Replacements in an antibody Fv modelled against Darcynin 1

The target was the bacterial protein Darcynin 1: MSDRPRLIAVVTLQVHPAWLALTRAERSARVAALAPVLARYPDVRVRWCDADALGRGYTDFALCEFDDLLRYHSLWEELRDTPLFTTPYMELRDALLGIEDGYRHHESQRREA

The starting Fv, numbered sequentially along its heavy (H:) and light (L:) chains, was: VH: QVQLVQSGAEVKKPGSSVKVSCKASGGIIRKYIISWVRQAPGQGLEWMGWIFHNVALTNYAQKFQGRVIITADESSNTAYMELNSLKSEDTAVYYCAKLNYEREDEYGYYTYYALEIWGQGTMVTVSS VL: DIVLTQTPLSLPVSLGDQASISCRSSQSLLDSNGNNDLHWYLQKPGQSPKLLIYKASNRASGVPDRFSGSGSGTDFTLKISRVEAEDLGVYFCSQNDLALPPTFGAGTKLELK

Computed backbone of the complex, before any changes:
Amino acid sequence: MSDRPRLIAVVTLQVHPAWLALTRAERSARVAALAPVLARYPDVRVRWCDADALGRGYTDFALCEFDDLLRYHSLWEELRDTPLFTTPYMELRDALLGIEDGYRHHESQRREA
Amino acid sequence: QVQLVQSGAEVKKPGSSVKVSCKASGGIIRKYIISWVRQAPGQGLEWMGWIFHNVALTNYAQKFQGRVIITADESSNTAYMELNSLKSEDTAVYYCAKLNYEREDEYGYYTYYALEIWGQGTMVTVSS
Amino acid sequence: DIVLTQTPLSLPVSLGDQASISCRSSQSLLDSNGNNDLHWYLQKPGQSPKLLIYKASNRASGVPDRFSGSGSGTDFTLKISRVEAEDLGVYFCSQNDLALPPTFGAGTKLELK
């Protein structure tokens, strides 16, 4: 039983030409190398989405769900330090952060008071 | 207590495909790293791949790359392993197993260790 | 890939004997936290593998204290101080580093003389 609000981040990404030049096997290996980093923060749920032609100014985004901002921040600090971003094969463009149902949580606290 | 229950035995012809299911109870399969490991009769254990659905990540053994597809369905709390283009040497018992973890301290990293929870296994026989 | 070499492959014993099984890794399994990513399983006929020892020396829940694990780096040993009938089966060592493919030793069959 938890009434803590869920935090949502949409992290937009730009794929670089160096990534597109890699073979499918090379791309898979670099994605697999993220596993240790992501596994250290299982309290941050991540969904990866291709935007490609749908996006304006980014090629991909990650939808992140969490309830601890510092865990989310630490995850992305470590991800930024991987060769995926330092080479770079990808670039972080923007991050949209919000509180899911923040209005509802605020209203429920006023009624209890 | 987490439990993993696998689908029943299958007999397949060469060239066909098999899809083995692994349903979790007492836990949420999305949050786990689920490995698939097979064992041919009288042989050792062979890792095929794992899925970490929480972060949409899969990893396959090079031997099975291109033939194996590992997925998970959050709504049914079930992981799946599909092996295509079956050959007689694919005759084996197929296991799903959950990688156990612990948190080293309150603010520390999660660390993962041994496969503690195993499904009961699914025998897949490939014969003409 | 990390190769795990078990010796012996077959170990005939009498009940009450001490048994010792070796697992050697092609590279060090010692991580930056001082833990060894080496685990031992017992598989009885017709059953799934069952975890005995994790991180080289820690007994899993419900495992009798006659089982002990030792070693570090590349050389590891599983010992059974007094073999009982329920201990018969095949023992596997394994490593599960998320950055590398998990691998298993070929197994050691513990059987009655």
């Amino acid at each position: 039983m938890s009434d803590r609000p869920r935090l949502i981040a949409v992290v937009t990404l730009q794929v670089h030409p160096a990534w597109l030049a890699l073979t499918r096997a090379e791309r898979s290996a670099r994605v697999a190398a993220l596993a240790p980093v992501l596994a250290r923060y299982p309290d941050v749920r991540v969904r990866w989405c291709d935007a490609d032609a749908l996006g304006r100014g980014y090629t991909d985004f990650a939808l992140c769900e969490f309830d601890d901002l510092l865990r989310y921040h630490s995850l992305w600090e470590e991800l930024r330090d991987t060769p995926l971003f330092t080479t770079p094969y990808m670039e972080l463009r923007d991050a949209l952060l919000g509180i899911e149902d923040g209005y509802r949580h605020h209203e429920s606290q006023r009624r209890e008071a | 207590q987490v439990q993993l229950v696998q689908s029943g035995a299958e007999v397949k012809k060469p060239g066909s495909s098999v899809k083995v299911s692994c349903k979790a109870s007492g836990g949420i399969i999305r949050k786990y790293i689920i490995s698939w490991v097979r064992q041919a009769p009288g042989q050792g254990l062979e890792w095929m791949g794992w899925i970490f659905h929480n972060v949409a990540l899969t990893n396959y053994a090079q031997k099975f790359q291109g033939r194996v597809i590992i997925t998970a369905d959050e709504s049914s709390n079930t992981a799946y392993m599909e092996l295509n283009s079956l050959k007689s040497e694919d005759t084996a018992v197929y296991y799903c197993a959950k990688l156990n973890y612990e948190r080293e301290d309150e603010y520390g990293y999660y660390t993962y260790y041994a496969l503690e929870i195993w499904g009961q296994g699914t025998m897949v026989t490939v014969s003409s | 890939d990390i190769v795990l070499t078990q010796t012996p492959l077959s170990l005939p014993v009498s009940l009450g004997d001490q048994a010792s099984i070796s697992c050697r890794s092609s590279q060090s399994l010692l991580d930056s936290n001082g833990n060894n990513d080496l685990h031992w399983y017992l598989q009885k006929p017709g059953q799934s593998p069952k975890l005995l020892i994790y991180k080289a020396s820690n007994r899993a829940s419900g495992v009798p204290d006659r089982f002990s694990g030792s070693g570090s780096g590349t050389d590891f040993t599983l010992k059974i101080s007094r073999v009982e009938a329920e201990d018969l089966g095949v023992y596997f060592c394994s490593q599960n580093d998320l950055a590398l493919p998990p691998t298993f030793g070929a197994g050691t069959k513990l059987e009655l003389k």

Every structure and effect reported here came from computational prediction, and none was measured.

Step 1. Methionine in place of H:Ala56 and valine in place of H:Glu102 increased the predicted affinity. In CDR-H2, alanine had only grazed the target's Val46 and Trp48 (target residues carry no prefix), whereas the longer methionine lay against Arg47. Neither residue at H:102, in CDR-H3, made a steady contact, and H:Leu57 lost Ala35. Methionine may have suited the aliphatic stem of Arg47, but its effect was not isolated. Both replacements were kept.

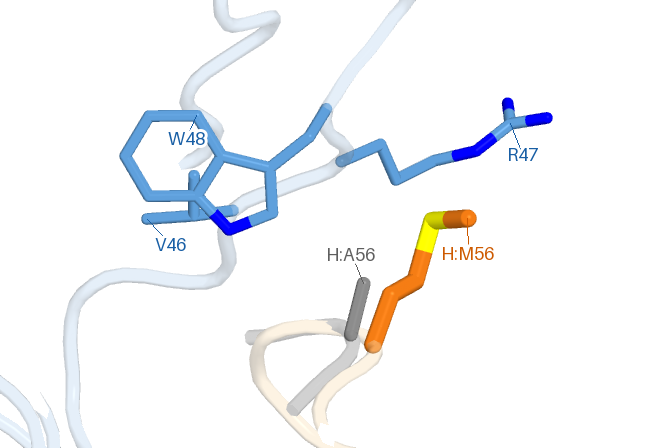
Methionine (orange) in place of H:Ala56 (gray), with target Val46, Arg47 and Trp48 (blue). The close-ups each come from a single predicted structure, whose polar contacts are dashed; some don't hold up in repeat predictions, and the text doesn't count them.

Step 2. With alanine in place of L:Pro101, the modelled affinity was higher than that of the best design so far. Neither side chain touched the target steadily, so the effect was presumably indirect, perhaps a relaxation of CDR-L3. L:Leu98 left Ala35 and Pro36, while H:Asn59 and L:Ala99 reached Ala32 and L:Leu100 reached Ala35, all on the target's helix. The alanine was kept.

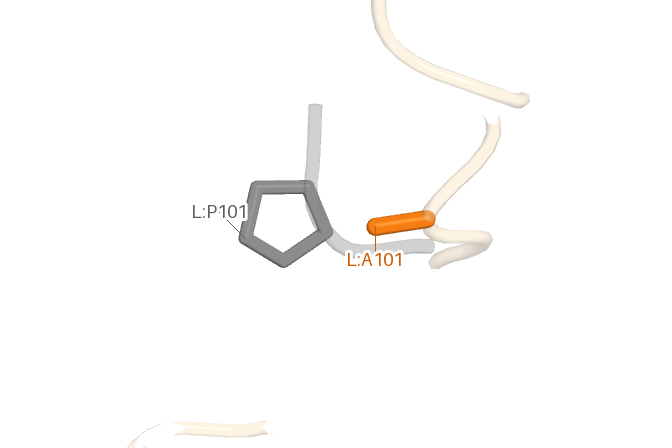
Alanine in place of L:Pro101, with no target residue near enough to draw.

Step 3. With serine in place of H:Val55 and aspartate in place of both H:Tyr101 and H:Tyr110, the binder was predicted to bind more tightly. Serine gave up valine's contact with Val46 but retained Leu38, and its backbone hydrogen-bonded to Trp48. The tyrosines had rested on Ala39 and Arg40, respectively, whereas neither aspartate made a steady contact. H:Trp50 gained Ala32 and H:Leu57 moved from Val31 to Ala35 and Leu38, while CDR-L3 lost its two recent contacts. Smaller side chains may have let CDR-H2 seat better. All three were carried forward.

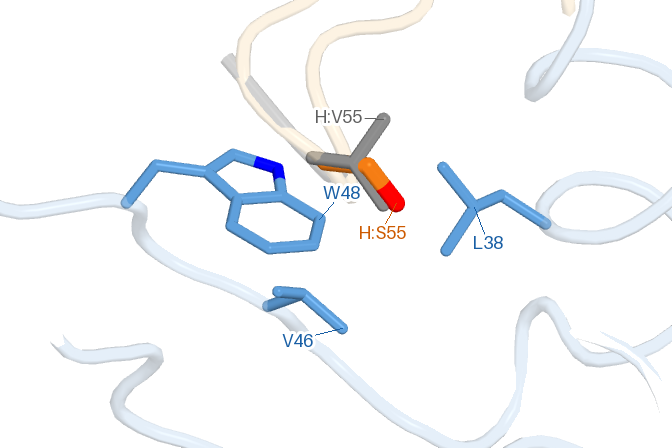
Serine in place of H:Val55, with target Leu38, Val46 and Trp48.

Step 4. Aspartate in place of H:Tyr109 left the predicted affinity essentially unaltered. Neither residue engaged the target steadily, which probably explained the tolerance of an added charge. The tyrosine stayed.

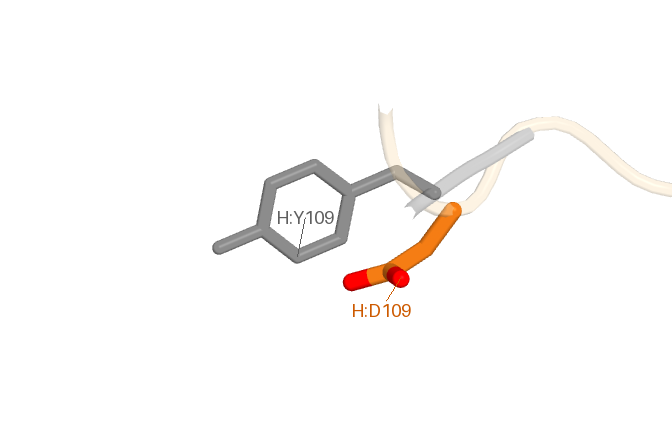
Aspartate in place of H:Tyr109, with no target residue in drawing range.

Step 5. With histidine in place of H:Ser55, alanine in place of H:Val102 and glutamine in place of L:Leu98, the computed affinity was far lower. Serine had adjoined Leu38 and Trp48, valine had by now settled against Ala39 and Arg40, and leucine had only skimmed the helix. The variant could not be placed reliably on the target, so its contacts offered no explanation. None of the three was kept.

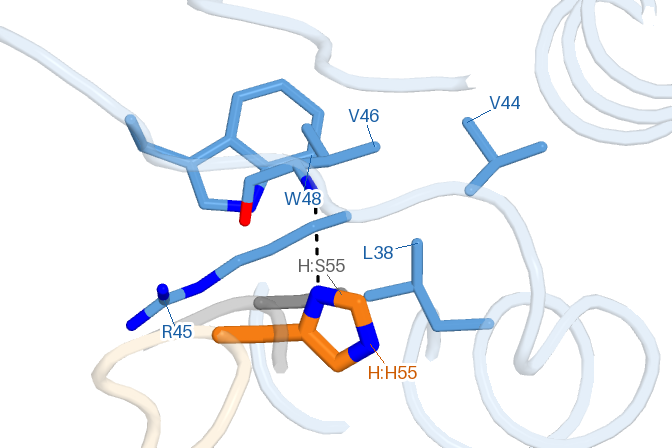
Histidine in place of H:Ser55, with target Leu38, Val46 and Trp48.

Step 6. With phenylalanine in place of H:Ser55, asparagine in place of H:Met56 and glutamate in place of H:Val102, looser binding was expected. The ring reached Leu38, Tyr41 and Val46, but the backbone hydrogen bond to Trp48 disappeared. Asparagine hardly reached Arg47, and glutamate did not hold Ala39 or Arg40. H:Ile33, H:Trp50 and H:Leu57 also lost helix contacts, and these losses apparently outweighed new contacts elsewhere. The set was dropped.

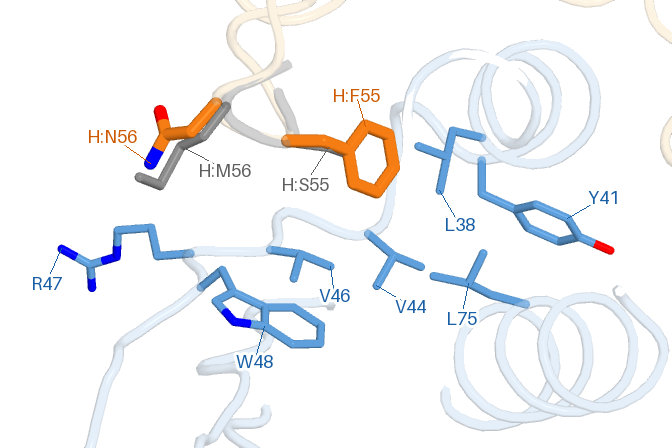
Phenylalanine in place of H:Ser55 and asparagine in place of H:Met56, with target Leu38, Tyr41, Val46 and Arg47.

Step 7. Asparagine in place of H:Lys31 and phenylalanine in place of L:Leu98 sharply decreased the predicted affinity. Asparagine preserved the CDR-H1 contact with Pro42, and phenylalanine met Ala33, which leucine had only brushed. However, H:Asn54 lost Pro42 and its hydrogen bonds to the backbone of Val44 and Val46. Loss of this anchor plausibly mattered, although it could not be traced to either replacement. Both were discarded.

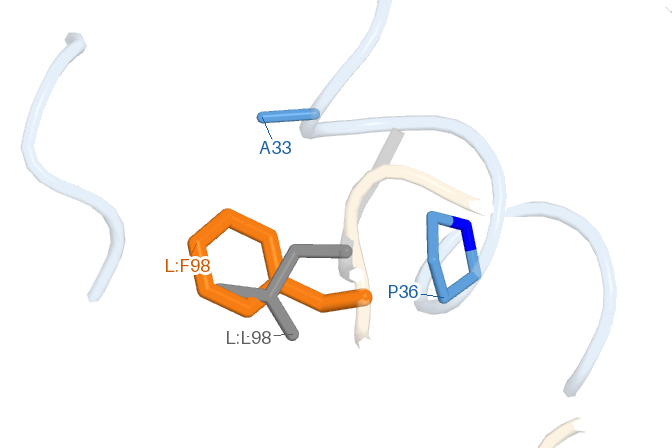
Phenylalanine in place of L:Leu98, with target Ala33 and Pro36.

Step 8. With threonine in place of H:Glu104, the modelled affinity was about the same. Threonine still leaned on Arg40 but could not form glutamate's salt bridge, suggesting that the charge pair contributed little. Glutamate was retained.

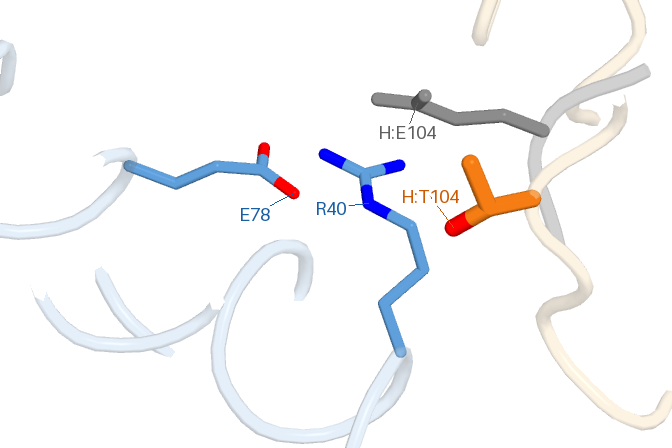
Threonine in place of H:Glu104, with target Arg40 and Glu78.

Step 9. With isoleucine in place of H:Lys31, the binder was predicted to bind much as before. Both side chains offered a hydrocarbon surface to Pro42, so the positive charge seemed dispensable. Lysine remained.

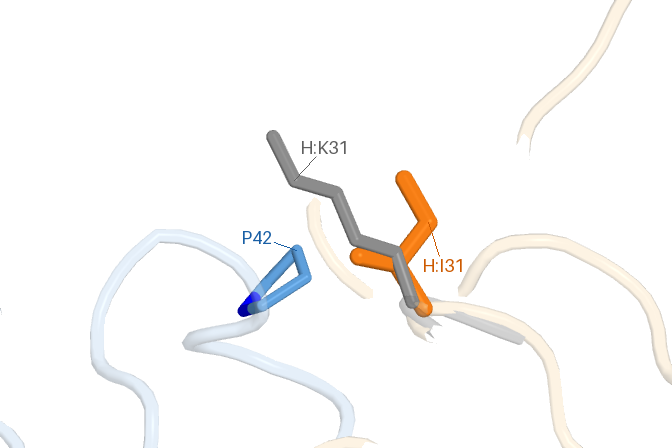
Isoleucine in place of H:Lys31, with target Pro42.

Step 10. Isoleucine in place of each of H:Arg30, H:Phe52 and L:Leu98 greatly decreased the computed affinity. Arginine had lain along Arg45 despite their like charges, whereas isoleucine scarcely reached it. At H:52, the aromatic ring's contacts with Leu38 and Ala39 gave way to one with Ala35, while L:98 remained marginal. H:Lys31 and H:Asn54 lost Pro42, and H:Trp50 lost Ala32. The branched side chains probably covered the target less well, and none was kept.

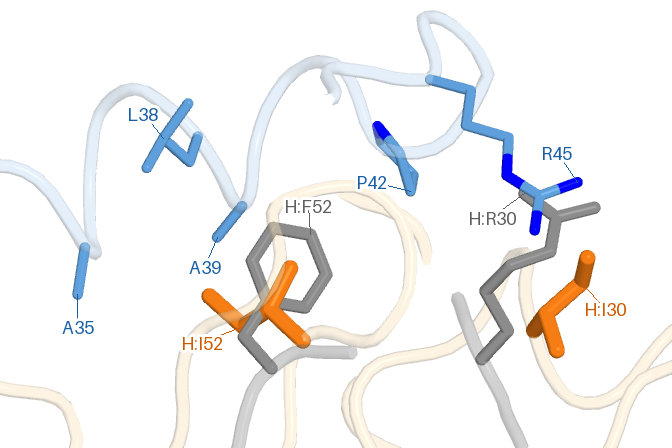
Isoleucine in place of H:Phe52 and H:Arg30, with target Ala35, Leu38, Ala39 and Arg45.

Step 11. With tryptophan in place of H:Arg30, glycine in place of H:Ser55 and arginine in place of H:Glu104, the predicted affinity was lower. Tryptophan still touched Arg45, but glycine held neither Leu38 nor Trp48, and arginine exchanged the Arg40 salt bridge for a position near the like-charged Arg71. The binder shifted on the target, bringing H:His53 to Leu38 and Arg45 while H:Lys31 and H:Asn54 lost interactions with Pro42. The set was dropped.

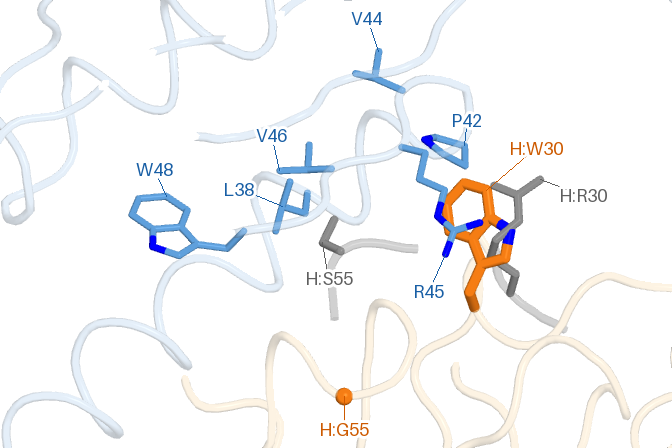
Tryptophan in place of H:Arg30 and glycine in place of H:Ser55, with target Leu38, Arg45 and Trp48.

Step 12. With tryptophan in place of H:Arg30 as the sole replacement, the binder was predicted to bind more loosely. It removed the like-charge pairing and stayed against Arg45, yet H:Lys31 and H:Asn54 lost contact with Pro42, and H:Ser55 with Leu38. Arginine's long, flexible chain may have seated the neighbouring loops better than the rigid ring, and it was retained.

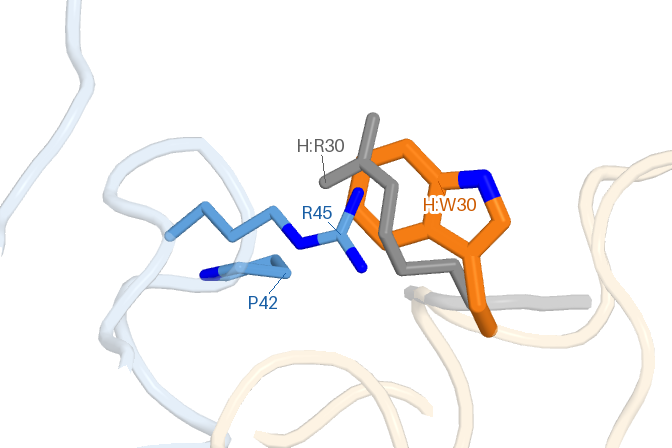
Tryptophan in place of H:Arg30, with target Pro42 and Arg45.

Step 13. Serine in place of H:His53, glutamate in place of H:Val102 and glutamine in place of L:Leu98 decreased the modelled affinity. H:53 had no steady contact before or after, and L:98 stayed peripheral. Glutamate formed a salt bridge with Arg40 but gave up Ala39. H:Ser55 traded Leu38 for a hydrogen bond to the Val46 backbone, while H:Asn54 lost its own bond there and its packing against Pro42. The new polar contacts apparently did not compensate, and the set was discarded.

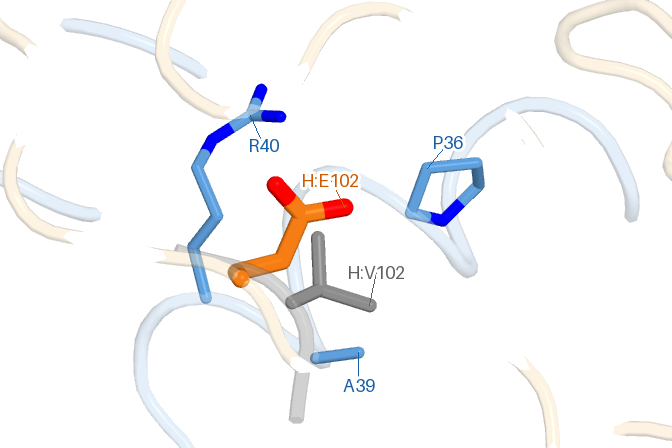
Glutamate in place of H:Val102, with target Pro36, Ala39 and Arg40.

Step 14. With valine in place of H:Ser55, arginine in place of H:Met56 and glutamate in place of H:Val102, the computed affinity was much lower. Valine touched Leu38 and Val46 without the Trp48 hydrogen bond, and glutamate held only Arg40. Arginine still lay against Arg47 but brought a positive charge close to both it and Arg45, probably unfavourably. H:Leu57 slid from Ala35 and Leu38 to Val31, and H:Ile33 lost Ala39. None of the three was kept.

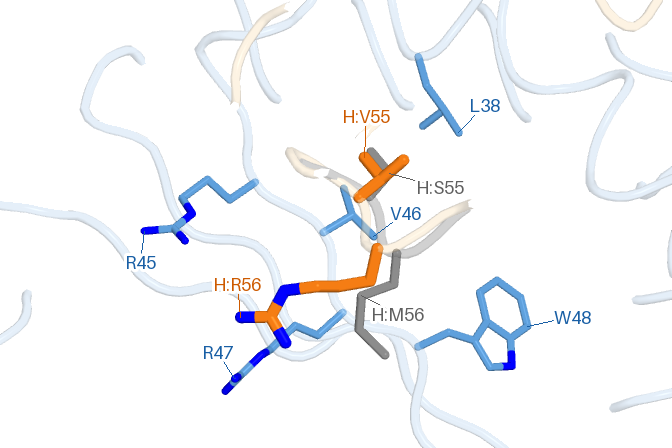
Arginine in place of H:Met56 and valine in place of H:Ser55, with target Leu38, Arg45, Val46 and Arg47.

Step 15. With histidine in place of H:Tyr113, binding was expected to stay about the same. The smaller ring kept only a faint contact with Pro36, while L:Leu100 gained Ala35, perhaps offsetting the loss. Tyrosine stayed.

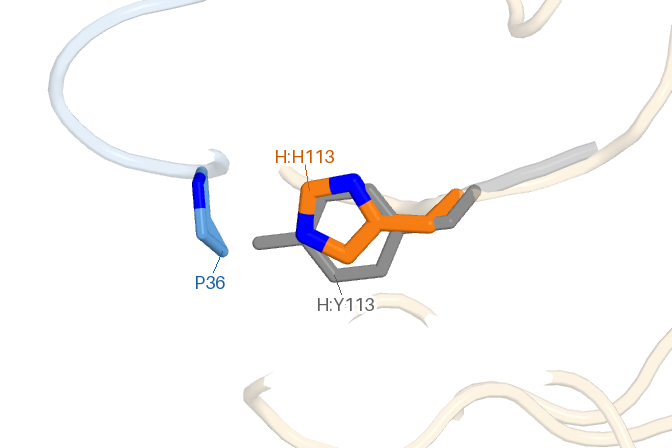
Histidine in place of H:Tyr113, with target Pro36.

Step 16. Proline in place of H:Arg30 and phenylalanine in place of H:Tyr113 greatly decreased the predicted affinity. The original residues had contacted Arg45 and Pro36, but the variant yielded no trustworthy binding geometry. Proline, which restricts the backbone, was the likelier cause given the tolerance of histidine at H:113, although it was not tested alone. Both were discarded.

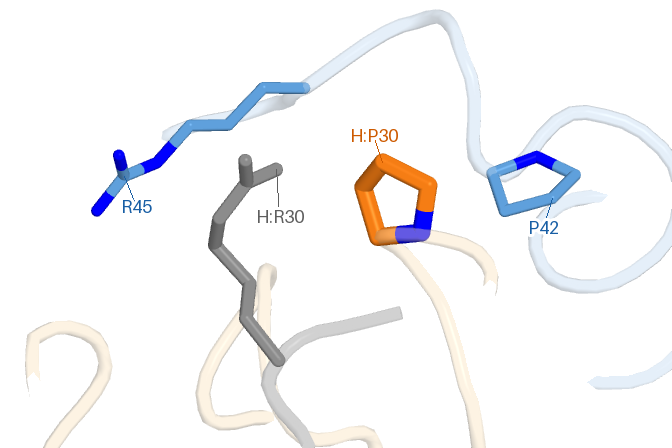
Proline in place of H:Arg30, laid onto the earlier design's pose, with target Pro42 and Arg45.

The best design overall came from step 3 and carried H:Ser55, H:Met56, H:Asp101, H:Val102, H:Asp110 and L:Ala101. Its interface was modelled with confidence, and its predicted affinity was far higher than at the start.

Its sequence was: VH: QVQLVQSGAEVKKPGSSVKVSCKASGGIIRKYIISWVRQAPGQGLEWMGWIFHNSMLTNYAQKFQGRVIITADESSNTAYMELNSLKSEDTAVYYCAKLNDVREDEYGYDTYYALEIWGQGTMVTVSS VL: DIVLTQTPLSLPVSLGDQASISCRSSQSLLDSNGNNDLHWYLQKPGQSPKLLIYKASNRASGVPDRFSGSGSGTDFTLKISRVEAEDLGVYFCSQNDLALAPTFGAGTKLELK

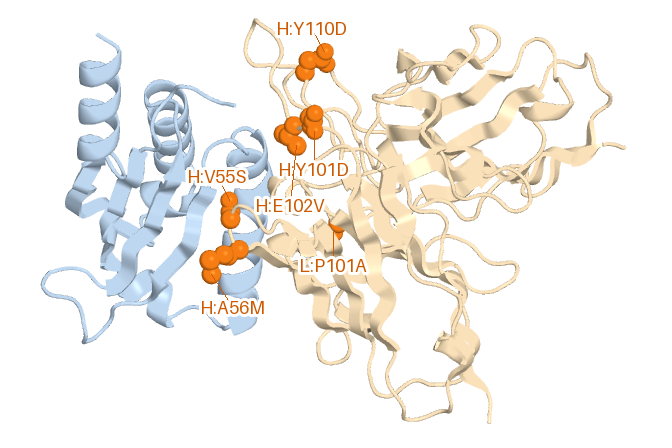
The final complex, with the target pale blue, the binder pale orange and the side chains differing from the start as orange spheres.

The predictions favoured a binder that covered the target's helix from Ala32 to Arg40 with largely nonpolar side chains (H:Ile33, H:Trp50, H:Phe52, H:Leu57 and H:Val102) and hydrogen-bonded to the adjoining loop and strand. There, H:Asn54 bound the backbone of Pro42, Val44 and Val46, and the backbone of H:Ser55 bound Trp48. The preferred combination had a small polar residue at H:55, a long neutral one at H:56 against Arg47, and arginine at H:30 along Arg45, which also paired with the framework residue H:Glu74. Alanine was favoured over proline at L:101, while H:31, H:104, H:109 and H:113 each tolerated a single replacement.

The predictions argued against tryptophan at H:30 and against combinations that loosened H:Asn54 or stripped contacts from the helix. Bulk at H:55, positive charge at H:56 and a return to glutamate at H:102 also accompanied weaker modelled binding, though only alongside other replacements. Overall, close packing and backbone hydrogen bonds appeared to matter more than a salt bridge to Arg40.